# Tuning a minibinder against an HxlR-type helix-turn-helix protein

The surface this binder covers is largely helical and nonpolar. Leucines, alanines and aromatic rings from near both ends of the target chain form a single patch, with charged residues at its edge. The target is an HTH hxlR-type domain-containing protein (the sequence may represent just one domain), and the binder is a 77-residue, three-helix miniprotein.

Target sequence: MAALDLFGRRWNLRIIWELQHGPVGFRALQQRCDNMSSSVLRQRLTELLDAHLVDQQPDTTYGLTELGHDACLALRPLARWSGRWAGVMAEDGEA

Starting binder: ESRMKRLARELRDFSKEELEKAKKSGEGNSWLIALLESIIKILDEILSKLDESISESDRKGFRKIVDFFEDLSEIFN

Here is the predicted structure of the unmutated complex.
Amino acid sequence: MAALDLFGRRWNLRIIWELQHGPVGFRALQQRCDNMSSSVLRQRLTELLDAHLVDQQPDTTYGLTELGHDACLALRPLARWSGRWAGVMAEDGEA
Amino acid sequence: ESRMKRLARELRDFSKEELEKAKKSGEGNSWLIALLESIIKILDEILSKLDESISESDRKGFRKIVDFFEDLSEIFN
């Protein structure tokens, strides 16, 4: 359940996606995540740090760990399938 | 069978396929295995019950799984 709770939070998925291209500072990450509140971003980063998906560099930027990069790559096939699945649901006229 | 159970079966079947791939690949992505196992467990419980026996807790678990896949589609595409 912990993994589903972690990845079931929209902002946790978004943060992982925004960090895939290299370390990002707190303010820049906040801006990339639609200016979410500082308290929410801090909470989500703490969760991702505790899960060993994100670490904080000596220069205070946040980046994906090796596990975090693996997680991002592993989620792509699920995302691809979910796009097709969402299309099928829309064609059924029920959502 | 209810629409909920049809969707649950689709999500469960896909999750089982991805779980087997993750185990065979040897990439050692333990969080993905844990995620997929969690999803499958919730969906199998729902699929094993009569419709009138499906609890609110079951429905919340199902919603969380649907939200996860919908968020993936939106964020990663």

Every structure here is a computed model, and every effect on binding comes from calculation rather than experiment. Each trial mutates the running best, initially the starting binder, and is compared with it. Mutations always refer to binder residues.

## Trial 1: F14A, N29P, R63Q, E74A

In binder helix 1, F14 rests against target L78 and W81, while E74 in helix 3 forms a salt bridge with target R10. Loop residue N29 only grazes the target, and R63 in helix 3 makes no lasting contact.

The variant ranks far worse. Alanine at 14 no longer reaches target L78, and the salt bridges from binder positions 71 and 74 to target R10 both disappear. Lost packing and lost charge pairing could each contribute.

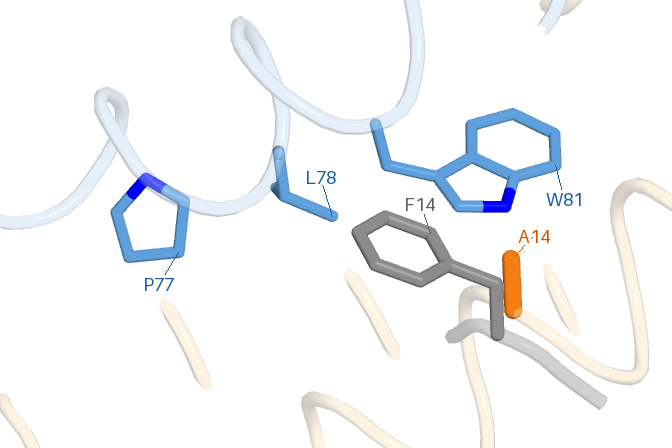
F14A beside target P77, L78 and W81, with the old side chain gray, the new one orange and target residues blue. The close-ups each come from a single predicted structure, whose polar contacts are dashed; the text counts only contacts that most of the models share.

## Trial 2: L72W

Binder L72, in helix 3, nestles among target L13, L75, L78 and A79. Tryptophan keeps the position hydrophobic but adds bulk.

Predicted binding is sharply reduced, and the binder has no reliable placement on the target. The double ring is probably too large for the space leucine fills.

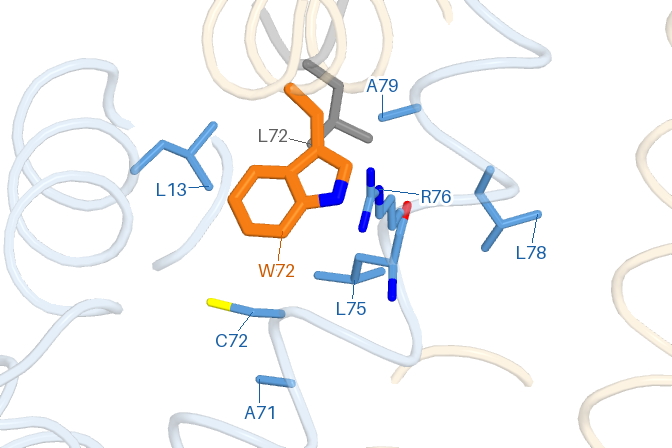
L72W among target residues including L13, L75, L78 and A79.

## Trial 3: L72D

The same leucine, surrounded by three target leucines and an alanine, now becomes a small, negatively charged aspartate.

This design underperforms badly in silico. Again there is no trustworthy bound arrangement to inspect, but burying a charge among nonpolar side chains is likely costly, since they cannot replace the water it gives up.

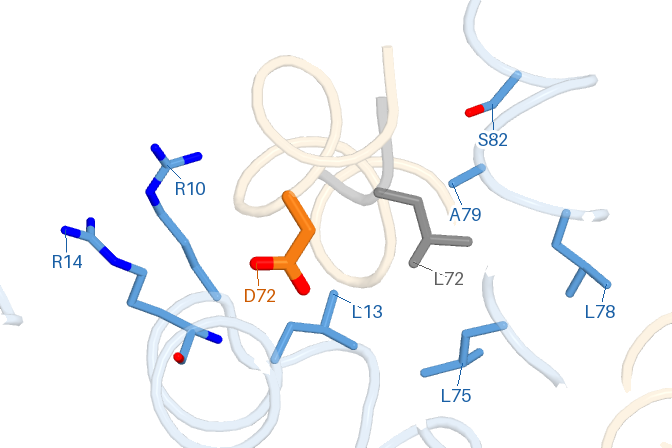
L72D overlaid on the earlier design's pose, near target L13, L75, L78 and A79.

## Trial 4: L11I, F14V, A34E, S73Y

In helix 1, L11 touches target W81 and W85, and F14 touches target L78 and W81. A34 in helix 2 brushes target A3, while S73 in helix 3 meets target S82 and hydrogen-bonds to it through its own backbone.

The modelled interaction gets weaker. The tyrosine adds contact with target G83 and A86, but the valine falls short of target L78, and both salt bridges to target R10 vanish. These losses may outweigh the added packing.

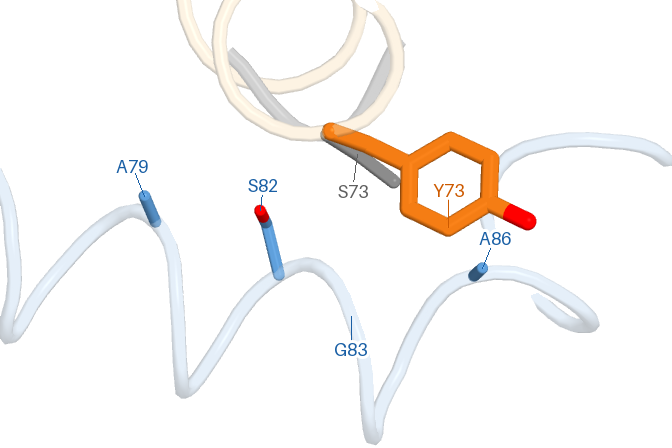
S73Y with target A79, S82, G83 and A86.

## Trial 5: L7M, S38R, D71N, S73A

L7 in helix 1 lies against target M89, and S38 in helix 2 hydrogen-bonds to the backbone of target M1. In helix 3, D71 pairs with target R10, and S73 contacts target S82.

The combination ranks far better and becomes the running best, so all four mutations carry forward. Binder M7 reaches target W85 as well as M89, and N71 trades the salt bridge for hydrogen bonds to the backbone of target F7 and G8. Binder A73 stays against target S82, while R38 only skims target L4, which gains packing from binder I65 and F68.

Unlike charged aspartate, asparagine can donate hydrogen bonds to backbone carbonyls. That is a plausible benefit, though no one mutation can be credited.

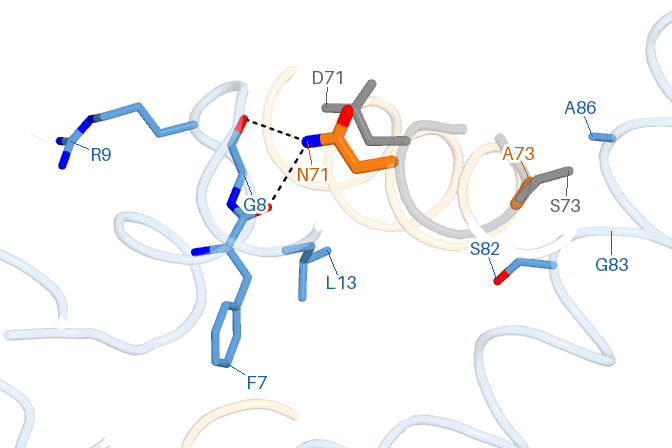
D71N and S73A near target F7, G8, R9 and S82.

## Trial 6: L11Y, F14W, K64R, F69A

Binder L11 and helix 3 residue F69 both contact target W81 and W85, with F14 alongside on target L78 and W81. K64, also in helix 3, touches target L4 and pairs with target D5.

Predicted binding falls steeply, and no dependable complex emerges. Enlarging two side chains while removing a neighbouring ring may spoil the fit around the target's tryptophans.

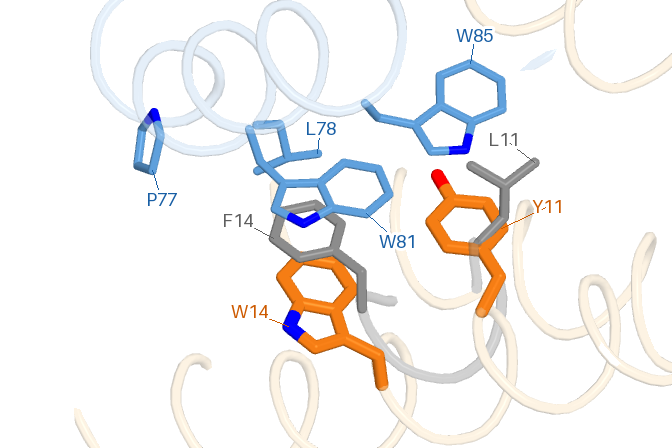
F14W and L11Y overlaid on the earlier design's pose, with target P77, L78, W81 and W85.

## Trial 7: F14G

This mutation removes the binder side chain that spans target L78 and W81.

The variant is predicted to bind much more weakly. Glycine hardly reaches target W81, and new contacts elsewhere, including binder L36 on target L78, do not compensate. The ring's packing probably matters, and glycine's flexibility may also loosen helix 1.

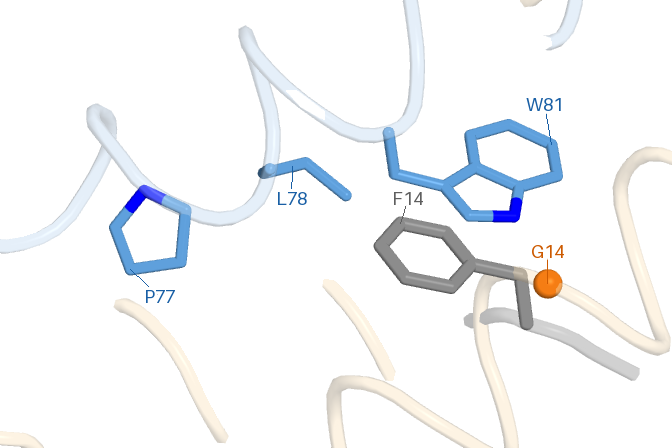
F14G beside target P77, L78 and W81.

## Trial 8: L32Y

L32, in binder helix 2, makes only glancing contact with target A74 and L78. Tyrosine has a longer reach.

The design ranks worse. Yet the tyrosine now packs against both target residues, and binder N71 gains a hydrogen bond to the backbone of target R9. The contacts do not explain this result.

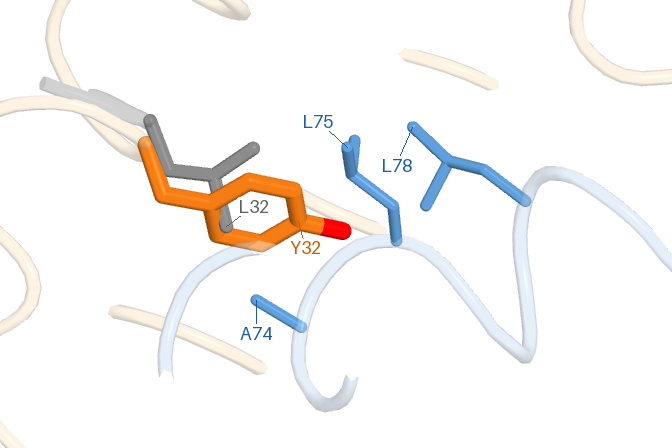
L32Y with target A74, L75 and L78.

## Trial 9: M7L, R38S, L50S, F76L

Two mutations restore starting residues: M7 currently covers target W85 and M89, and R38 skims target L4. Binder loop residue L50 has no persistent partner on the target, while F76 in helix 3 leans on target A79 and R80.

In silico, the variant underperforms by a wide margin. Both new leucines keep their predecessors' partners, and the one at 76 adds target W17, so the contacts offer little explanation. Serine at 50 might weaken the binder's own fold, but that change is not isolated.

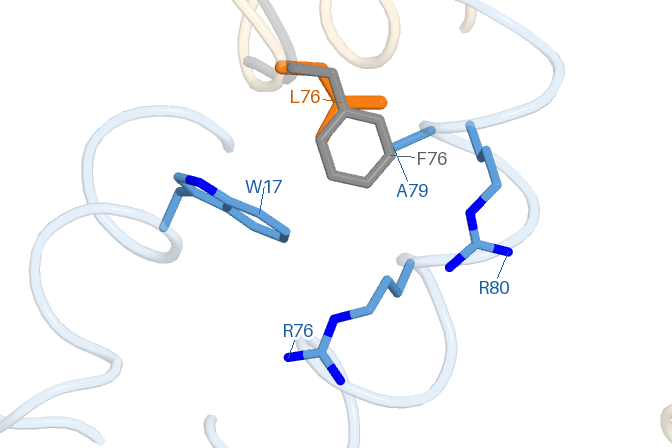
F76L with target W17, R76, A79 and R80.

## Trial 10: L11I, E70Q, A73S, F76P

Binder L11 sits on target W81 and W85. Along helix 3, E70 grazes target W85, A73 touches target S82, and F76 meets target A79 and R80.

Predicted binding is essentially unchanged, and the running best stays. The isoleucine loses target W85, the serine keeps target S82, and the proline only brushes target R14 and W17. A ring at binder position 76 may be dispensable, although opposing effects could be cancelling out.

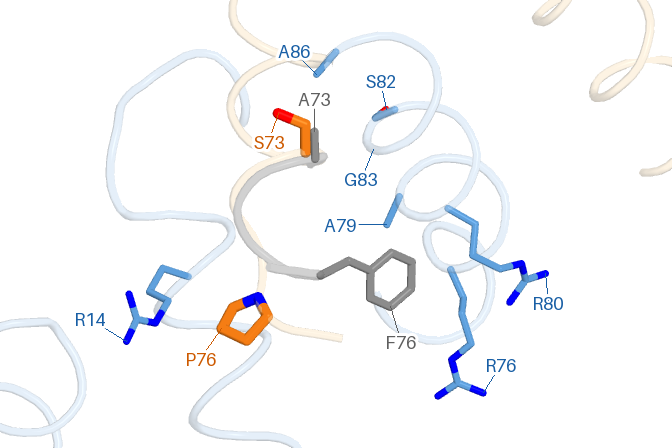
A73S and F76P near target R14, A79, R80 and S82.

## Trial 11: M7A, F14Y, L72F, F76H

In helix 1, M7 contacts target W85 and M89, and F14 contacts target L78 and W81. In helix 3, L72 fills the target's leucine-lined pocket, and F76 lies on target A79 and R80.

The modelled interaction becomes much weaker, leaving the binder's position uncertain. Crowding by phenylalanine at 72 would echo trial 2, though the other three mutations could also be responsible.

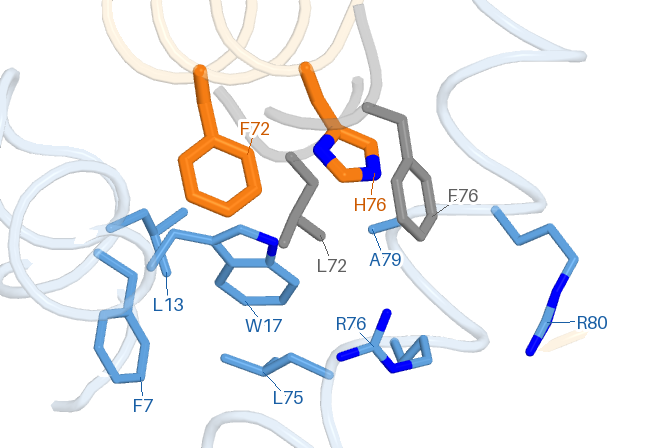
L72F and F76H overlaid on the earlier design's pose, near target L13, W17, L75, A79 and R80.

## Trial 12: F14I, F68W, L72Y, F76V

Helix 3 residue F68 touches target L4, F7, L75 and L78, one turn from binder L72 in its pocket. Both grow here, while F14 (on target L78 and W81) and F76 (on target A79 and R80) shrink.

This set ranks far worse. The binder shifts: the new tryptophan meets target L6, R9, R10 and L13, and the tyrosine meets target L13, R14 and W17. Both positions leave target L75 and L78, suggesting that the larger rings do not fit the original arrangement.

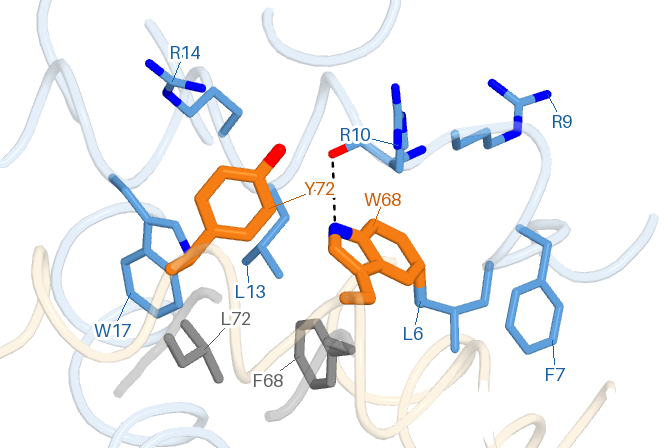
F68W and L72Y, with the old binder overlaid on the new pose, near target L6, R9, R10, L13, R14 and W17.

## Trial 13: F14P

Proline replaces the helix 1 phenylalanine that lies across target L78 and W81.

Predicted binding is greatly reduced. Contact with target W81 survives but L78 is lost, as with alanine and valine. Proline also lacks a backbone NH for helical hydrogen bonding, which may add to the cost.

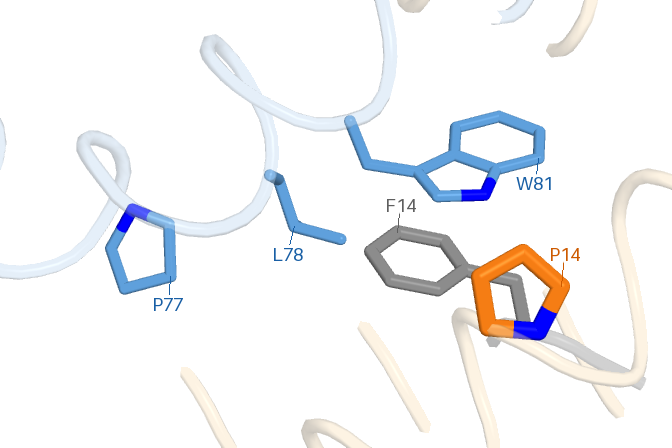
F14P beside target P77, L78 and W81.

## Trial 14: N71K

Binder N71 hydrogen-bonds to the backbone of target F7 and G8. Lysine swaps its short amide for a long, positively charged chain.

The result ranks far below the running best. Those hydrogen bonds disappear, and the lysine makes only faint contact with target R10 and L13. Asparagine's geometry seems to suit this site, and a positive charge near target R10 may be unwelcome.

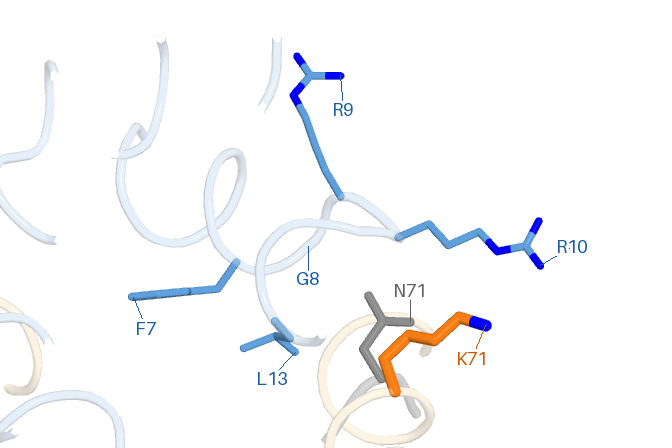
N71K with target F7, G8, R9, R10 and L13.

## Trial 15: F76W

Near the binder's C-terminus, F76 rests on target A79 and R80. Tryptophan offers a broader ring.

The variant is predicted to bind more weakly. The tryptophan contacts target W17, C72 and A79. Binder E74 regains its salt bridge with target R10, but N71 loses its hydrogen bond to target F7. Accommodating the ring may nudge helix 3 out of a better position.

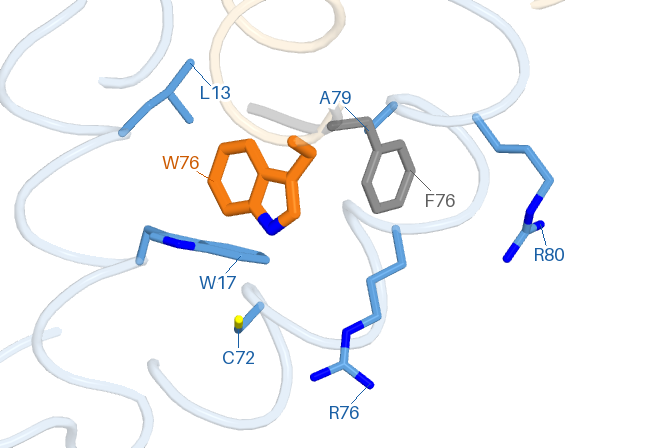
F76W near target W17, C72, A79 and R80.

## Trial 16: F76S

The same phenylalanine, against target A79 and R80, now becomes a small, polar serine.

This variant outperforms the running best in silico and replaces it, carrying F76S forward. Serine touches only target A79, and binder F68 loses target L75, so added contact cannot explain the gain. Perhaps a small residue lets the end of the helix settle with less strain, which would fit the tryptophan result and the tolerance of proline in trial 10.

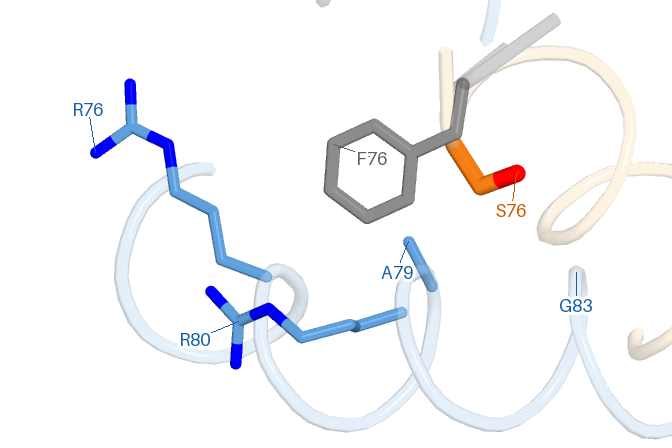
F76S with target R76, A79, R80 and G83.

## Trial 17: F14G

With serine now at 76, glycine again replaces the binder ring that covers target L78 and W81.

The modelled interaction weakens. As in trial 7, glycine scarcely meets target W81, and binder L32 and L36 gain contacts. Binder E18 also picks up target W81, but these neighbours apparently cannot substitute for the phenylalanine.

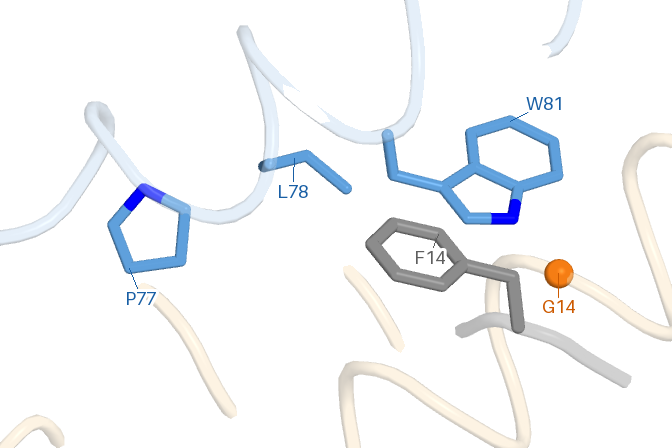
F14G with target P77, L78 and W81.

## What this target wants from a binder

The best design overall comes from trial 16. It carries L7M, S38R, D71N, S73A and F76S, ranks far better than the start, and has a confidently predicted interface.

Final binder: ESRMKRMARELRDFSKEELEKAKKSGEGNSWLIALLERIIKILDEILSKLDESISESDRKGFRKIVDFFENLAEISN

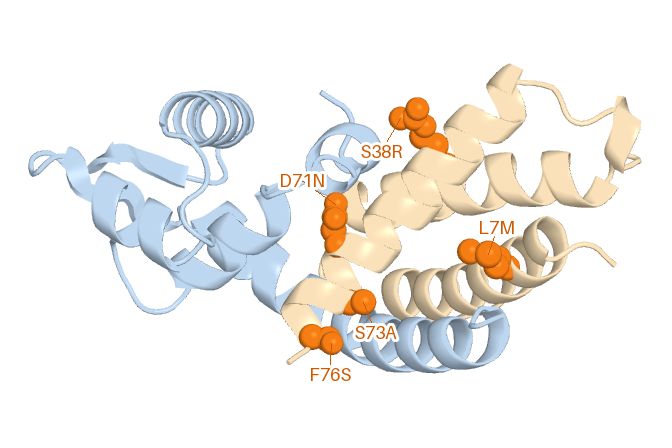
The final complex, with the target pale blue, the binder pale orange and side chains that differ from the start shown as orange spheres.

The predictions favor a closely fitted hydrophobic centre on binder helix 3: leucine at 72 among target L13, L75, L78 and A79, flanked by binder F68 and I75. Phenylalanine at binder position 14 spans target L78 and W81, while binder M7, L11 and F69 together cover target W81, W85 and M89. Binder W31 and L35 add packing from helix 2, though neither is varied here.

At the edges, the models favor a neutral amide at binder position 71, where asparagine bonds to the backbone of target F7, G8 and R9, and a small serine over an aromatic ring at position 76. Binder E74 pairs with target R10 and R14, although its contribution is never isolated.

The predictions argue against a bulky ring or a negative charge at binder position 72, removal of the ring at 14, lysine at 71, tyrosine at 32 and tryptophan at 76. On this surface, a side chain that touches more of the target does not necessarily improve predicted binding.